# Shaping a nanobody interface against a salivary secreted peptide

The target is a salivary secreted peptide from Aculeata, and the sequence used here may represent one domain of it. The site under study comprises several strands, a short helix near the C-terminus and adjoining loops.

Target sequence: MRFRFSAFLLLCAVSLATQEVWECQEDVDDELIWEYVVRRPYRIGGYQEVEADYGPTNARITCIRINSLSDEDNGAAWVTAGGIGYNFVKLKFRSKYSQGLHYRVFVYGRPTPRGLWLF

Starting nanobody (VHH), 123 residues: QVQLQESGGGLVQAGGSLRLSCAASGQNFIIQRMGWFRQAPGKEREFVALIRASSGSTYYADSVQGRFTISRDNAETTVYLQMNSLKPEDTAVYYCAAPALIRGRPGEPKSYWGQGTQVTVSS

Structure prediction before any mutation:
């Protein structure tokens, strides 16, 4: 069992300081609900911080994948609010010193009954 | 951008059958659900049928349950509505629709609709 800690426990413990990687394809009826690229060019003399927020939406989040797309532009990424089990997520990214950011985020969720019928 | 195109509408006698098709085209998109809706003159548009691309699960309005079947082809780019035992009250413009996520773009899926195809069932 990957990350078998309950979504509630995971929300409290993991959101503090970790870059999370989750299994995203265990339920055939989960949908990809958000795909987003975080990209910032390097900037000498400091750190860069970027927030990426998704939701609230008509789905319960079941998986979040954050892929680094560059060795240099890959500082840290973490959940600051919401996430697995919620209908929203807030993410923060922080670059390495004088570097940029280049990540791709995938969020999967199970549509709520209301969400299934939205067209 | 996703484009949806319906075909297969026409005039048929009560008790007859028709098969509608909805072809999705475009680049760099993901469709995870497709549905059929219909609108008769002077009435609000109503849900007819829905299929989920991943599992193939289907859902139907009560008024068509047992008479209509939604399906999709092996390439997963075309969805069909097989309409059997047609009744005059099935007369309407039929639309296909899908929420589609554009890969690599931020935001919620966008809803896409075809232009519709007329189905007329004569008594």
């Amino acid at each position: 069992m990957r990350f078998r800690f309950s979504a509630f426990l995971l929300l409290c413990a993991v959101s503090l300081a970790t870059q999370e990687v989750w299994e995203c394809q265990e339920d055939v009826d989960d949908e990809l609900i958000w795909e987003y690229v975080v990209r910032r060019p390097y900037r000498i003399g400091g750190y860069q911080e970027v927030e990426a927020d998704y939701g609230p939406t008509n789905a319960r989040i079941t998986c979040i994948r954050i892929n680094s797309l560059s060795d240099e532009d890959n500082g840290a990424a973490w959940v600051t609010a919401g996430g697995i089990g919620y209908n929203f997520v807030k993410l923060k990214f922080r670059s390495k010193y004088s570097q940029g950011l280049h990540y791709r985020v995938f969020v999967y969720g199970r549509p709520t009954p209301r969400g299934l019928w939205l067209f | 951008q996703v484009q949806l195109q319906e075909s297969g509408g026409g005039l048929v006698q009560a008790g007859g059958s028709l098969r509608l098709s909805c072809a999705a085209s475009g680049q760099n998109f993901i469709i995870q659900r497709m549905g059929w809706f219909r609108q008769a003159p002077g009435k609000e548009r109503e849900f007819v049928a829905l299929i989920r691309a991943s599992s193939g699960s289907t859902y139907y309005a009560d008024s068509v349950q047992g008479r209509f079947t939604i399906s999709r082809d092996n390439a997963e780019t075309t969805v069909y509505l097989q309409m059997n035992s047609l009744k005059p009250e099935d007369t309407a413009v039929y639309y296909c629709a899908a929420p589609a996520l554009i890969r690599g773009r931020p935001g919620e899926p966008k809803s896409y609709w075809g232009q519709g195809t007329q189905v007329t069932v004569s008594s």

All structures and effects on binding are computed, so they are plausible estimates rather than measurements. Numbering is sequential along each chain and follows no antibody scheme. Each trial makes substitutions in the running best binder, which is replaced only when a variant is predicted to improve on it.

## The three binding loops

Trial 1 combines Q32Y in CDR1 with S54W in CDR2, where neither original residue has a stable contact with the target. The predicted direction for binding is downward. The variant cannot be placed reliably, so contacts offer no explanation, and the starting design stays.

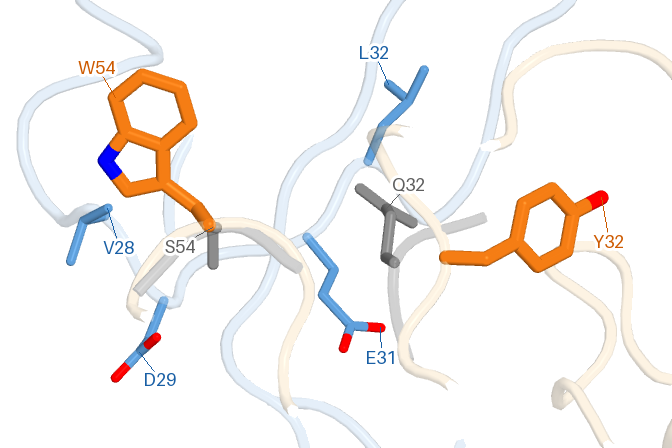
S54W and Q32Y overlaid on the earlier pose near target V28, D29, E31 and L32, with old side chains gray, new ones orange and target residues blue. In every panel, a dashed line is a polar contact in that particular model; the text follows the consensus of the predictions, so the two can differ.

Trial 2 replaces two arginines that also lack a settled partner, through R33V in CDR1 and R52E in CDR2. The modelled interaction with the target suffers greatly, and no dependable pose emerges. Removing two positive charges and adding a negative one plausibly suits this acidic site poorly.

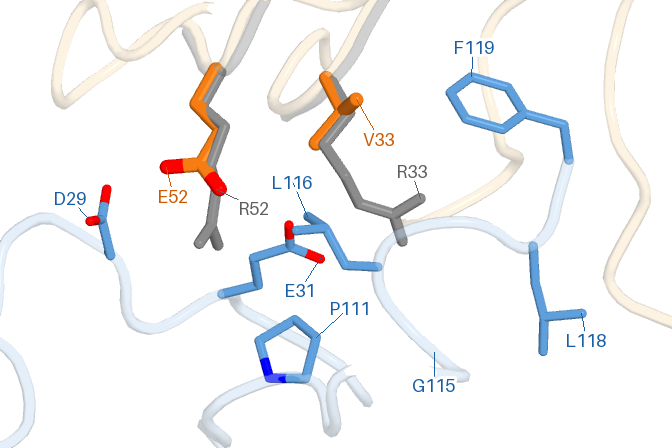
R33V and R52E overlaid on the earlier pose, with target D29, E31, L116 and F119.

Trial 3 introduces P99R and R105T at two CDR3 positions with no consistent target contact. With these applied, binding is expected to go up, and both are carried forward. The binder shifts, setting R99 against target L118 while T105 grazes target E35. Binder R33 gains a hydrogen bond to the backbone of target G115, binder L101 meets target I33, and binder R103 forms a salt bridge with target E35. Replacing proline may let the loop rearrange, although neither substitution is tested alone.

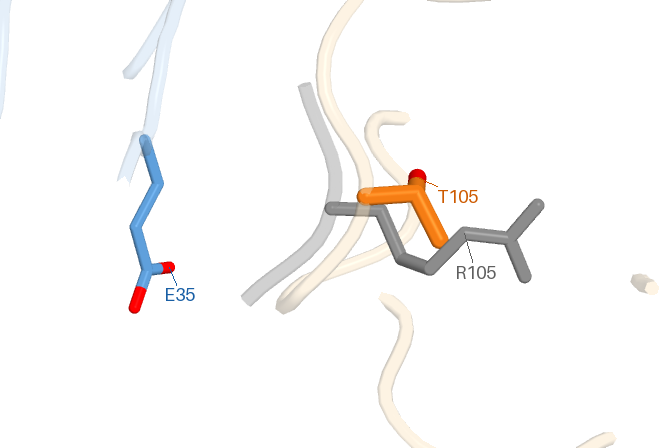
R105T beside target E35.

Trial 4 makes G104L in CDR3, where the glycine only brushes target E35. Relative to the running best, the predicted interaction is neither clearly stronger nor weaker, so glycine stays. The leucine makes glancing contact with target E35 and R104, charged residues that probably offer little reward for a hydrophobic side chain.

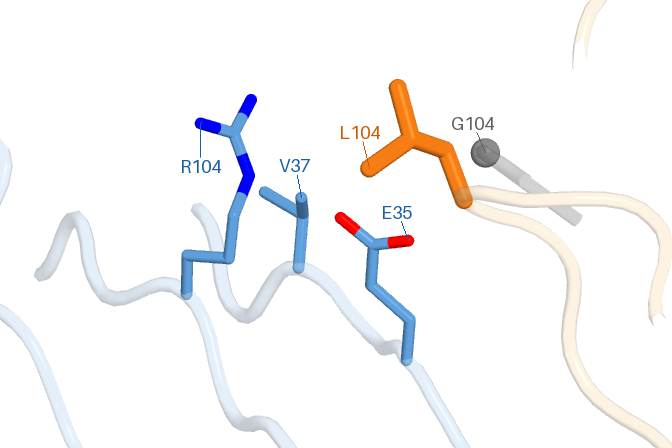
G104L with target E35, V37 and R104.

## Around the target's acidic loop and C-terminal segment

Trial 5 pairs R52W with A98G. In CDR2, R52 lies against target D29 and L116 and forms a salt bridge with that aspartate, while A98 in CDR3 just reaches target F119. Given these substitutions, predicted binding drops sharply, and the pose becomes uncertain. Tryptophan cannot replace the charge pairing, and glycine may loosen the base of CDR3.

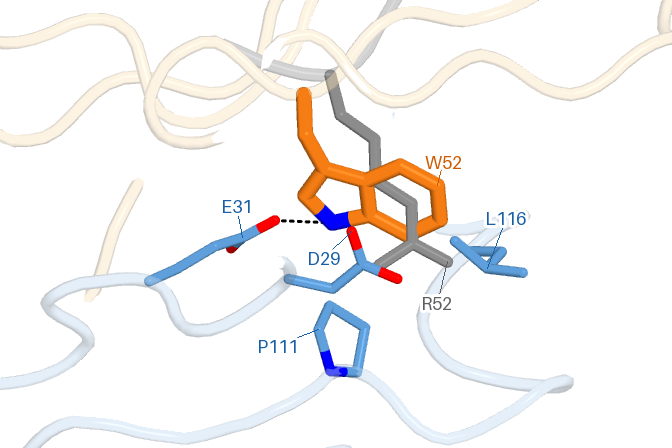
R52W with target D29, E31, P111 and L116.

Trial 6 tests R33K alone. This CDR1 arginine rests on target E31 and L116, forms a salt bridge with the former, and hydrogen bonds to the target backbone at G115 and L116. The computed consequence is that binding worsens greatly, with no reliable placement. Since lysine keeps the charge, the position appears to need arginine's reach and its flat guanidinium group, which can donate hydrogen bonds in several directions at once.

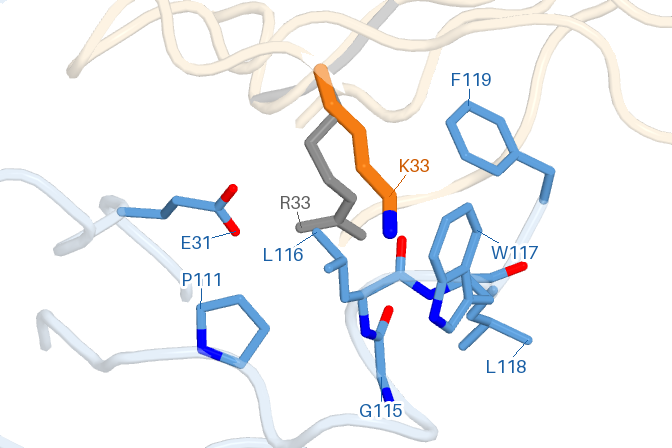
R33K overlaid on the earlier pose, with target E31, G115 and L116.

Trial 7 makes Y59N in CDR2, where the tyrosine covers target L116 and W117. The predicted effect on binding points downward. Asparagine scarcely reaches either residue, and a new contact between binder R33 and target F119 does not compensate. A small polar side chain is probably a poor match for this hydrophobic face of the helix.

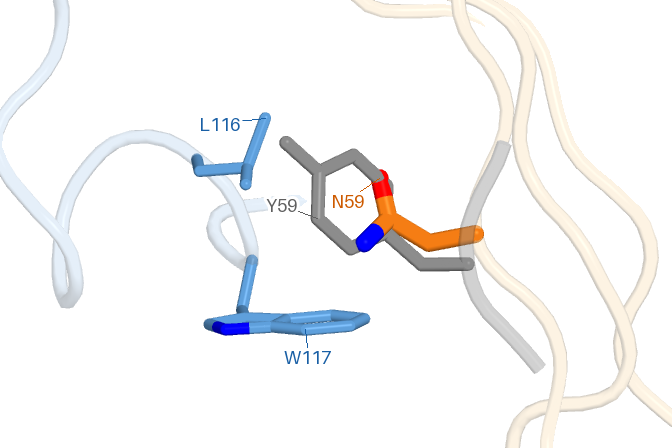
Y59N beside target L116 and W117.

Trial 8 combines Q32N and R52Y. Binder Q32 now leans on target E31 and hydrogen bonds to the backbone of target L32, while binder R52 spans target D29 and L116. The interaction is predicted to suffer severely, and the variant finds no trustworthy pose. Loss of the salt bridge to target D29 is a likely contributor, though this pair cannot separate the two effects.

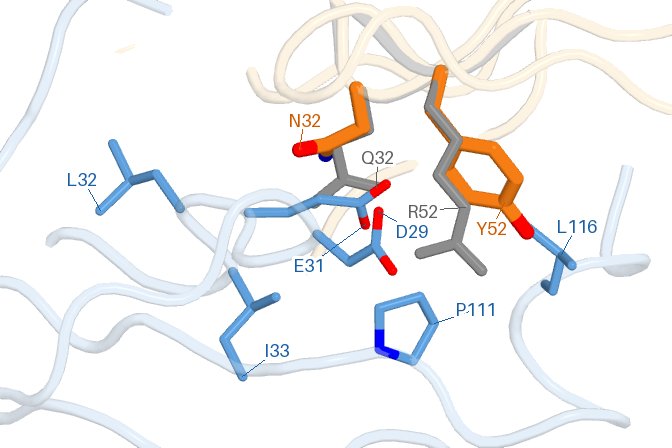
R52Y and Q32N overlaid on the earlier pose, with target D29, E31, L32 and L116.

Trial 9 replaces two serines through S54I and S111V. The first hydrogen bonds to the backbone of target V28, and the second, in CDR3, sits against target F119. If both are applied, binding is expected to go down steeply. No convincing complex results, perhaps because branched side chains crowd positions where serine fits.

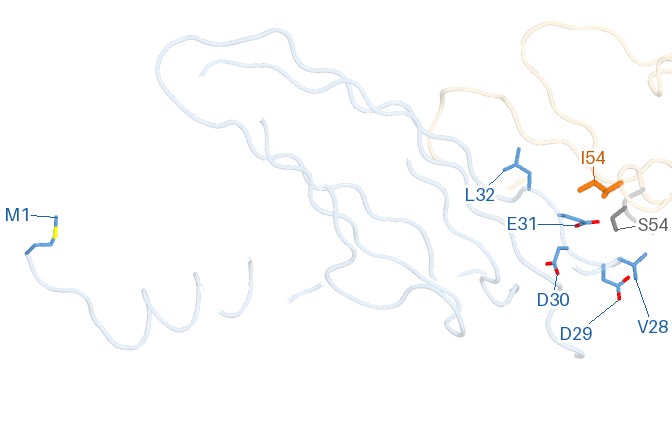
S54I with target V28, D29, D30 and E31.

Trial 10 introduces L50D and L101S. In CDR2, L50 contacts target L116 and W117, while L101 in CDR3 lies across target L32, I33 and W34. Compared with the running best, the modelled interaction is much weaker, and its geometry is unresolved. Both hydrophobic patches lose a nonpolar partner, and burying aspartate would probably carry an additional cost.

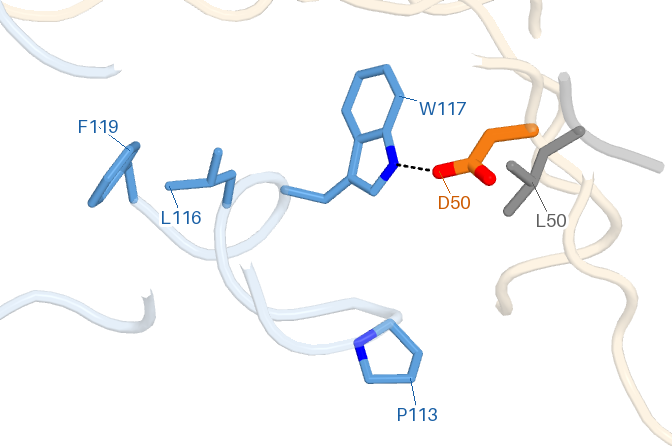
L50D with target P113, L116, W117 and F119.

## Along the target's strands and the adjoining loop

Trial 11, still built on the design from trial 3, makes R99M and E108Y in CDR3. Binder R99 touches target L118, while binder E108 rests on target Y54 and hydrogen bonds to target Y54 and T57. Given this pair, computed binding drops. The methionine meets target F119, and the tyrosine stays against target Y54 without the hydrogen bonds. Target I33 gains contact with binder P109 but loses binder L101. The new packing apparently fails to repay what is lost.

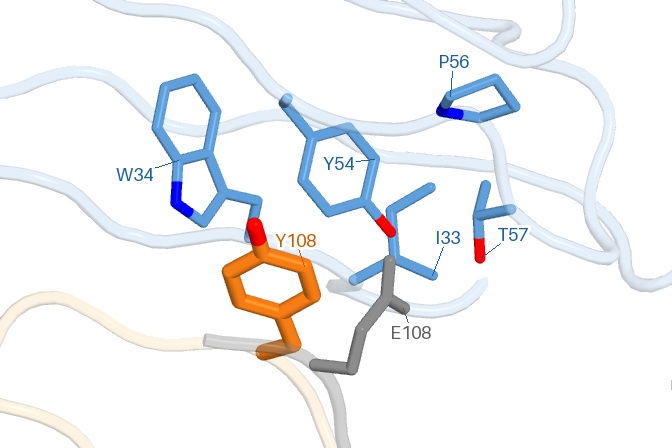
E108Y with target I33, W34, Y54 and T57.

Trial 12 concerns P109N in CDR3, where proline only skims target I33. The predicted consequence is that binding improves, and N109 joins the running best. The asparagine itself only brushes target E31, L32 and I33. Elsewhere, binder R33 reaches target F119, the backbone of binder G104 hydrogen bonds to target E35, and binder T105 bonds to the backbone of target V37, although binder E108 loses its bond to target T57. Removing proline frees a backbone amide and may let CDR3 settle along the strand.

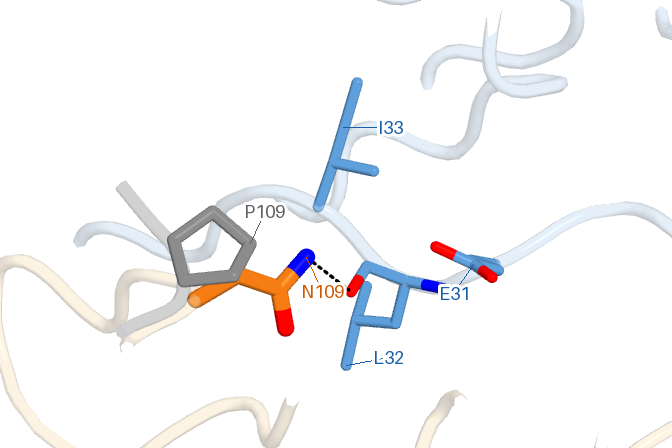
P109N beside target E31, L32 and I33.

Trial 13 joins Q32K to Y59F. The glutamine engages target E31 and the backbone of target L32, and the tyrosine lies over target L116 and W117. Predicted binding moves sharply downward, leaving no credible pose. Lysine may fail to reproduce the amide's hydrogen bond, or the tyrosine hydroxyl may matter, and the trial cannot distinguish these explanations.

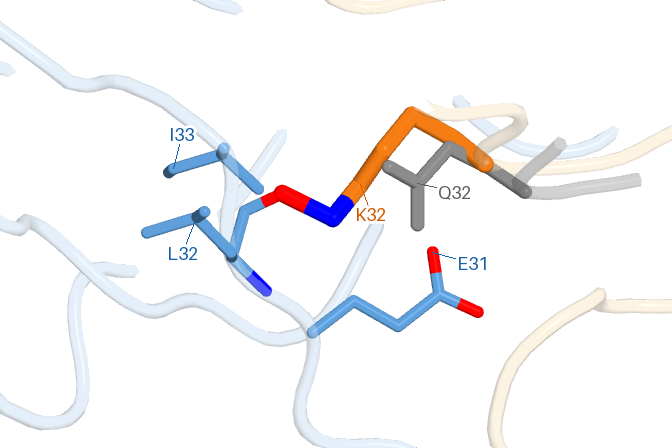
Q32K beside target E31, L32 and I33.

Trial 14 makes S54G, replacing the CDR2 serine that bonds to the backbone of target V28. The modelled interaction benefits, and the substitution is kept. Glycine only grazes target V28 and D29, but the backbone of binder S55 gains a hydrogen bond to target D29, and binder E108 meets target W34. In exchange, binder S55 leaves target V28 and binder R52 loses its salt bridge to target D29. Glycine's flexibility may allow a better-fitting turn.

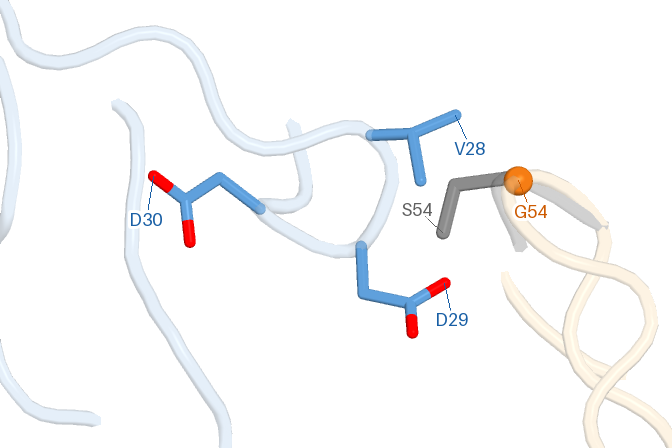
S54G beside target V28, D29 and D30.

Trial 15 makes G107S in CDR3, where glycine shares a backbone-to-backbone hydrogen bond with target E35. With serine in place, binding is expected to go down. Serine keeps that bond and adds packing and a further hydrogen bond to the same glutamate. However, binder L101 loses target W34, and target E35 loses both its packing with binder R103 and its bond to binder G104. The local gain seems to disturb the rest of the loop.

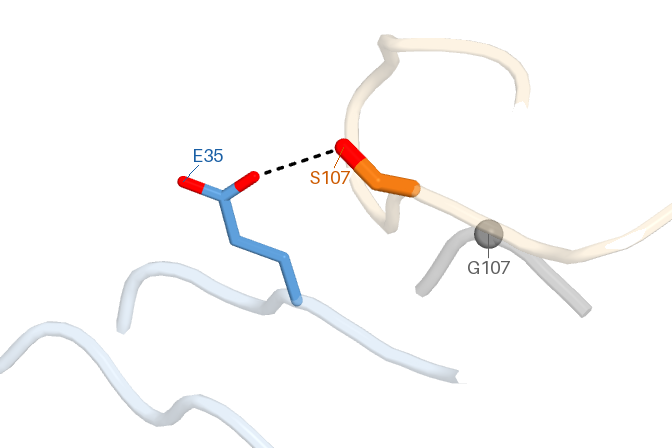
G107S beside target E35.

Trial 16 combines Q32N with P106K. Binder Q32 contacts target E31 and the backbone of target L32, while P106 in CDR3 rests on target W34 and Y36. Relative to the running best, the predicted interaction is stronger, and both substitutions are retained. Asparagine preserves the glutamine's contacts, which suggests that R52Y is the greater liability in trial 8, and lysine keeps only target Y36.

Binder T105 now bonds to the backbone of target V37 through its own backbone, the backbone of binder G104 bonds to target R104, and binder R33 reaches target P111. Binder R52 loses a salt bridge with target E31, and binder E108 leaves target W34. Better strand pairing may explain the gain, but neither substitution can take sole credit.

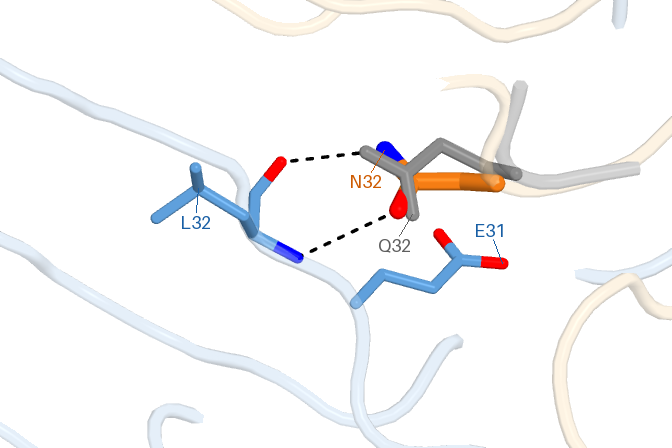
Q32N beside target E31 and L32.

Trial 17 introduces Y59E and T105R, replacing the tyrosine on target L116 and W117 and the threonine paired with target V37. Given these changes, predicted binding drops greatly. The pose shifts and the glutamate has no stable partner, while the arginine lies on target Y36 and bonds through its backbone to target W34. Binder I30 and N32 gain packing on the strand, but binder R33 loses its packing on target E31 and P111 and its bond to target G115. Altering helix and strand contacts together probably unseats the binder.

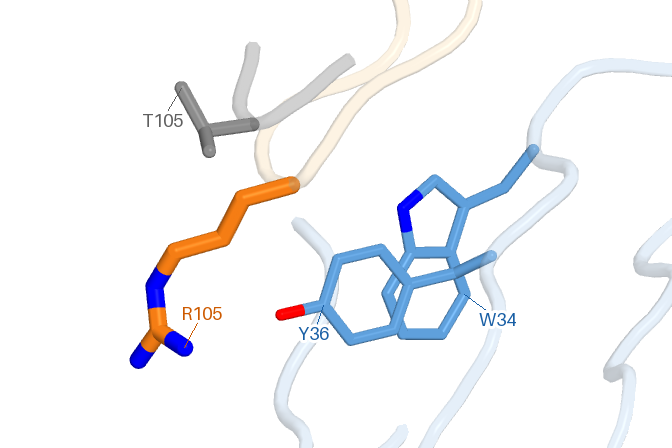
T105R with target W34 and Y36, the old binder overlaid on the new pose.

## The interface as a whole

The best design is that of trial 16, which carries Q32N, S54G, P99R, R105T, P106K and P109N. It is predicted to bind far better than the starting nanobody, and its interface is modelled with confidence.

Final sequence: QVQLQESGGGLVQAGGSLRLSCAASGQNFIINRMGWFRQAPGKEREFVALIRAGSGSTYYADSVQGRFTISRDNAETTVYLQMNSLKPEDTAVYYCAARALIRGTKGENKSYWGQGTQVTVSS

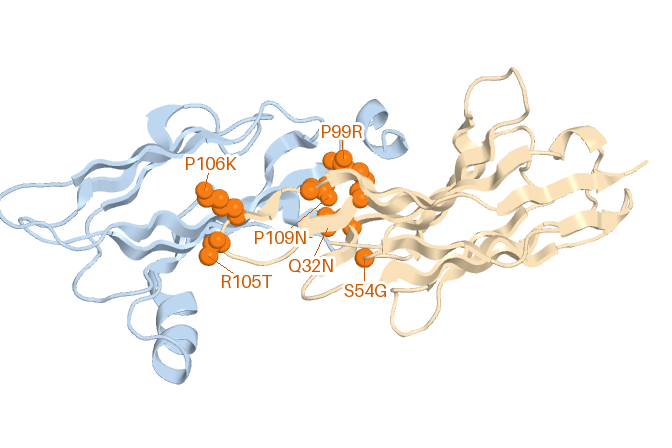
The final complex, with the target pale blue, the binder pale orange and side chains that differ from the start as orange spheres.

At the target's acidic residues, the predictions favor arginine at binder positions 33 and 52. R33 links target E31 to the C-terminal segment, and even lysine is a poor replacement. R52 again forms a salt bridge with target D29 in the final model, although its replacements are tested only in pairs. Nearby, the favored binder residues are an amide at 32 and glycine at 54.

At the hydrophobic C-terminal segment, they favor nonpolar and aromatic partners. Binder L50 and Y59 cover target L116 and W117, with framework F47 also meeting that tryptophan. Target F119 is enclosed by binder residues including F37, A97, R99, S111 and W113.

Along the strand, they favor a CDR3 that pairs by its backbone, with binder T105, G107 and N109 facing target V37, E35 and I33 respectively. Binder L101 adds hydrophobic packing, and binder R103 pairs with the charge of target E35. On this computed evidence, a design should avoid prolines that restrain this loop, a side chain at 107, bulk at 54, small polar or acidic residues at 50, 59 and 101, and the loss of arginine at 33 or 52.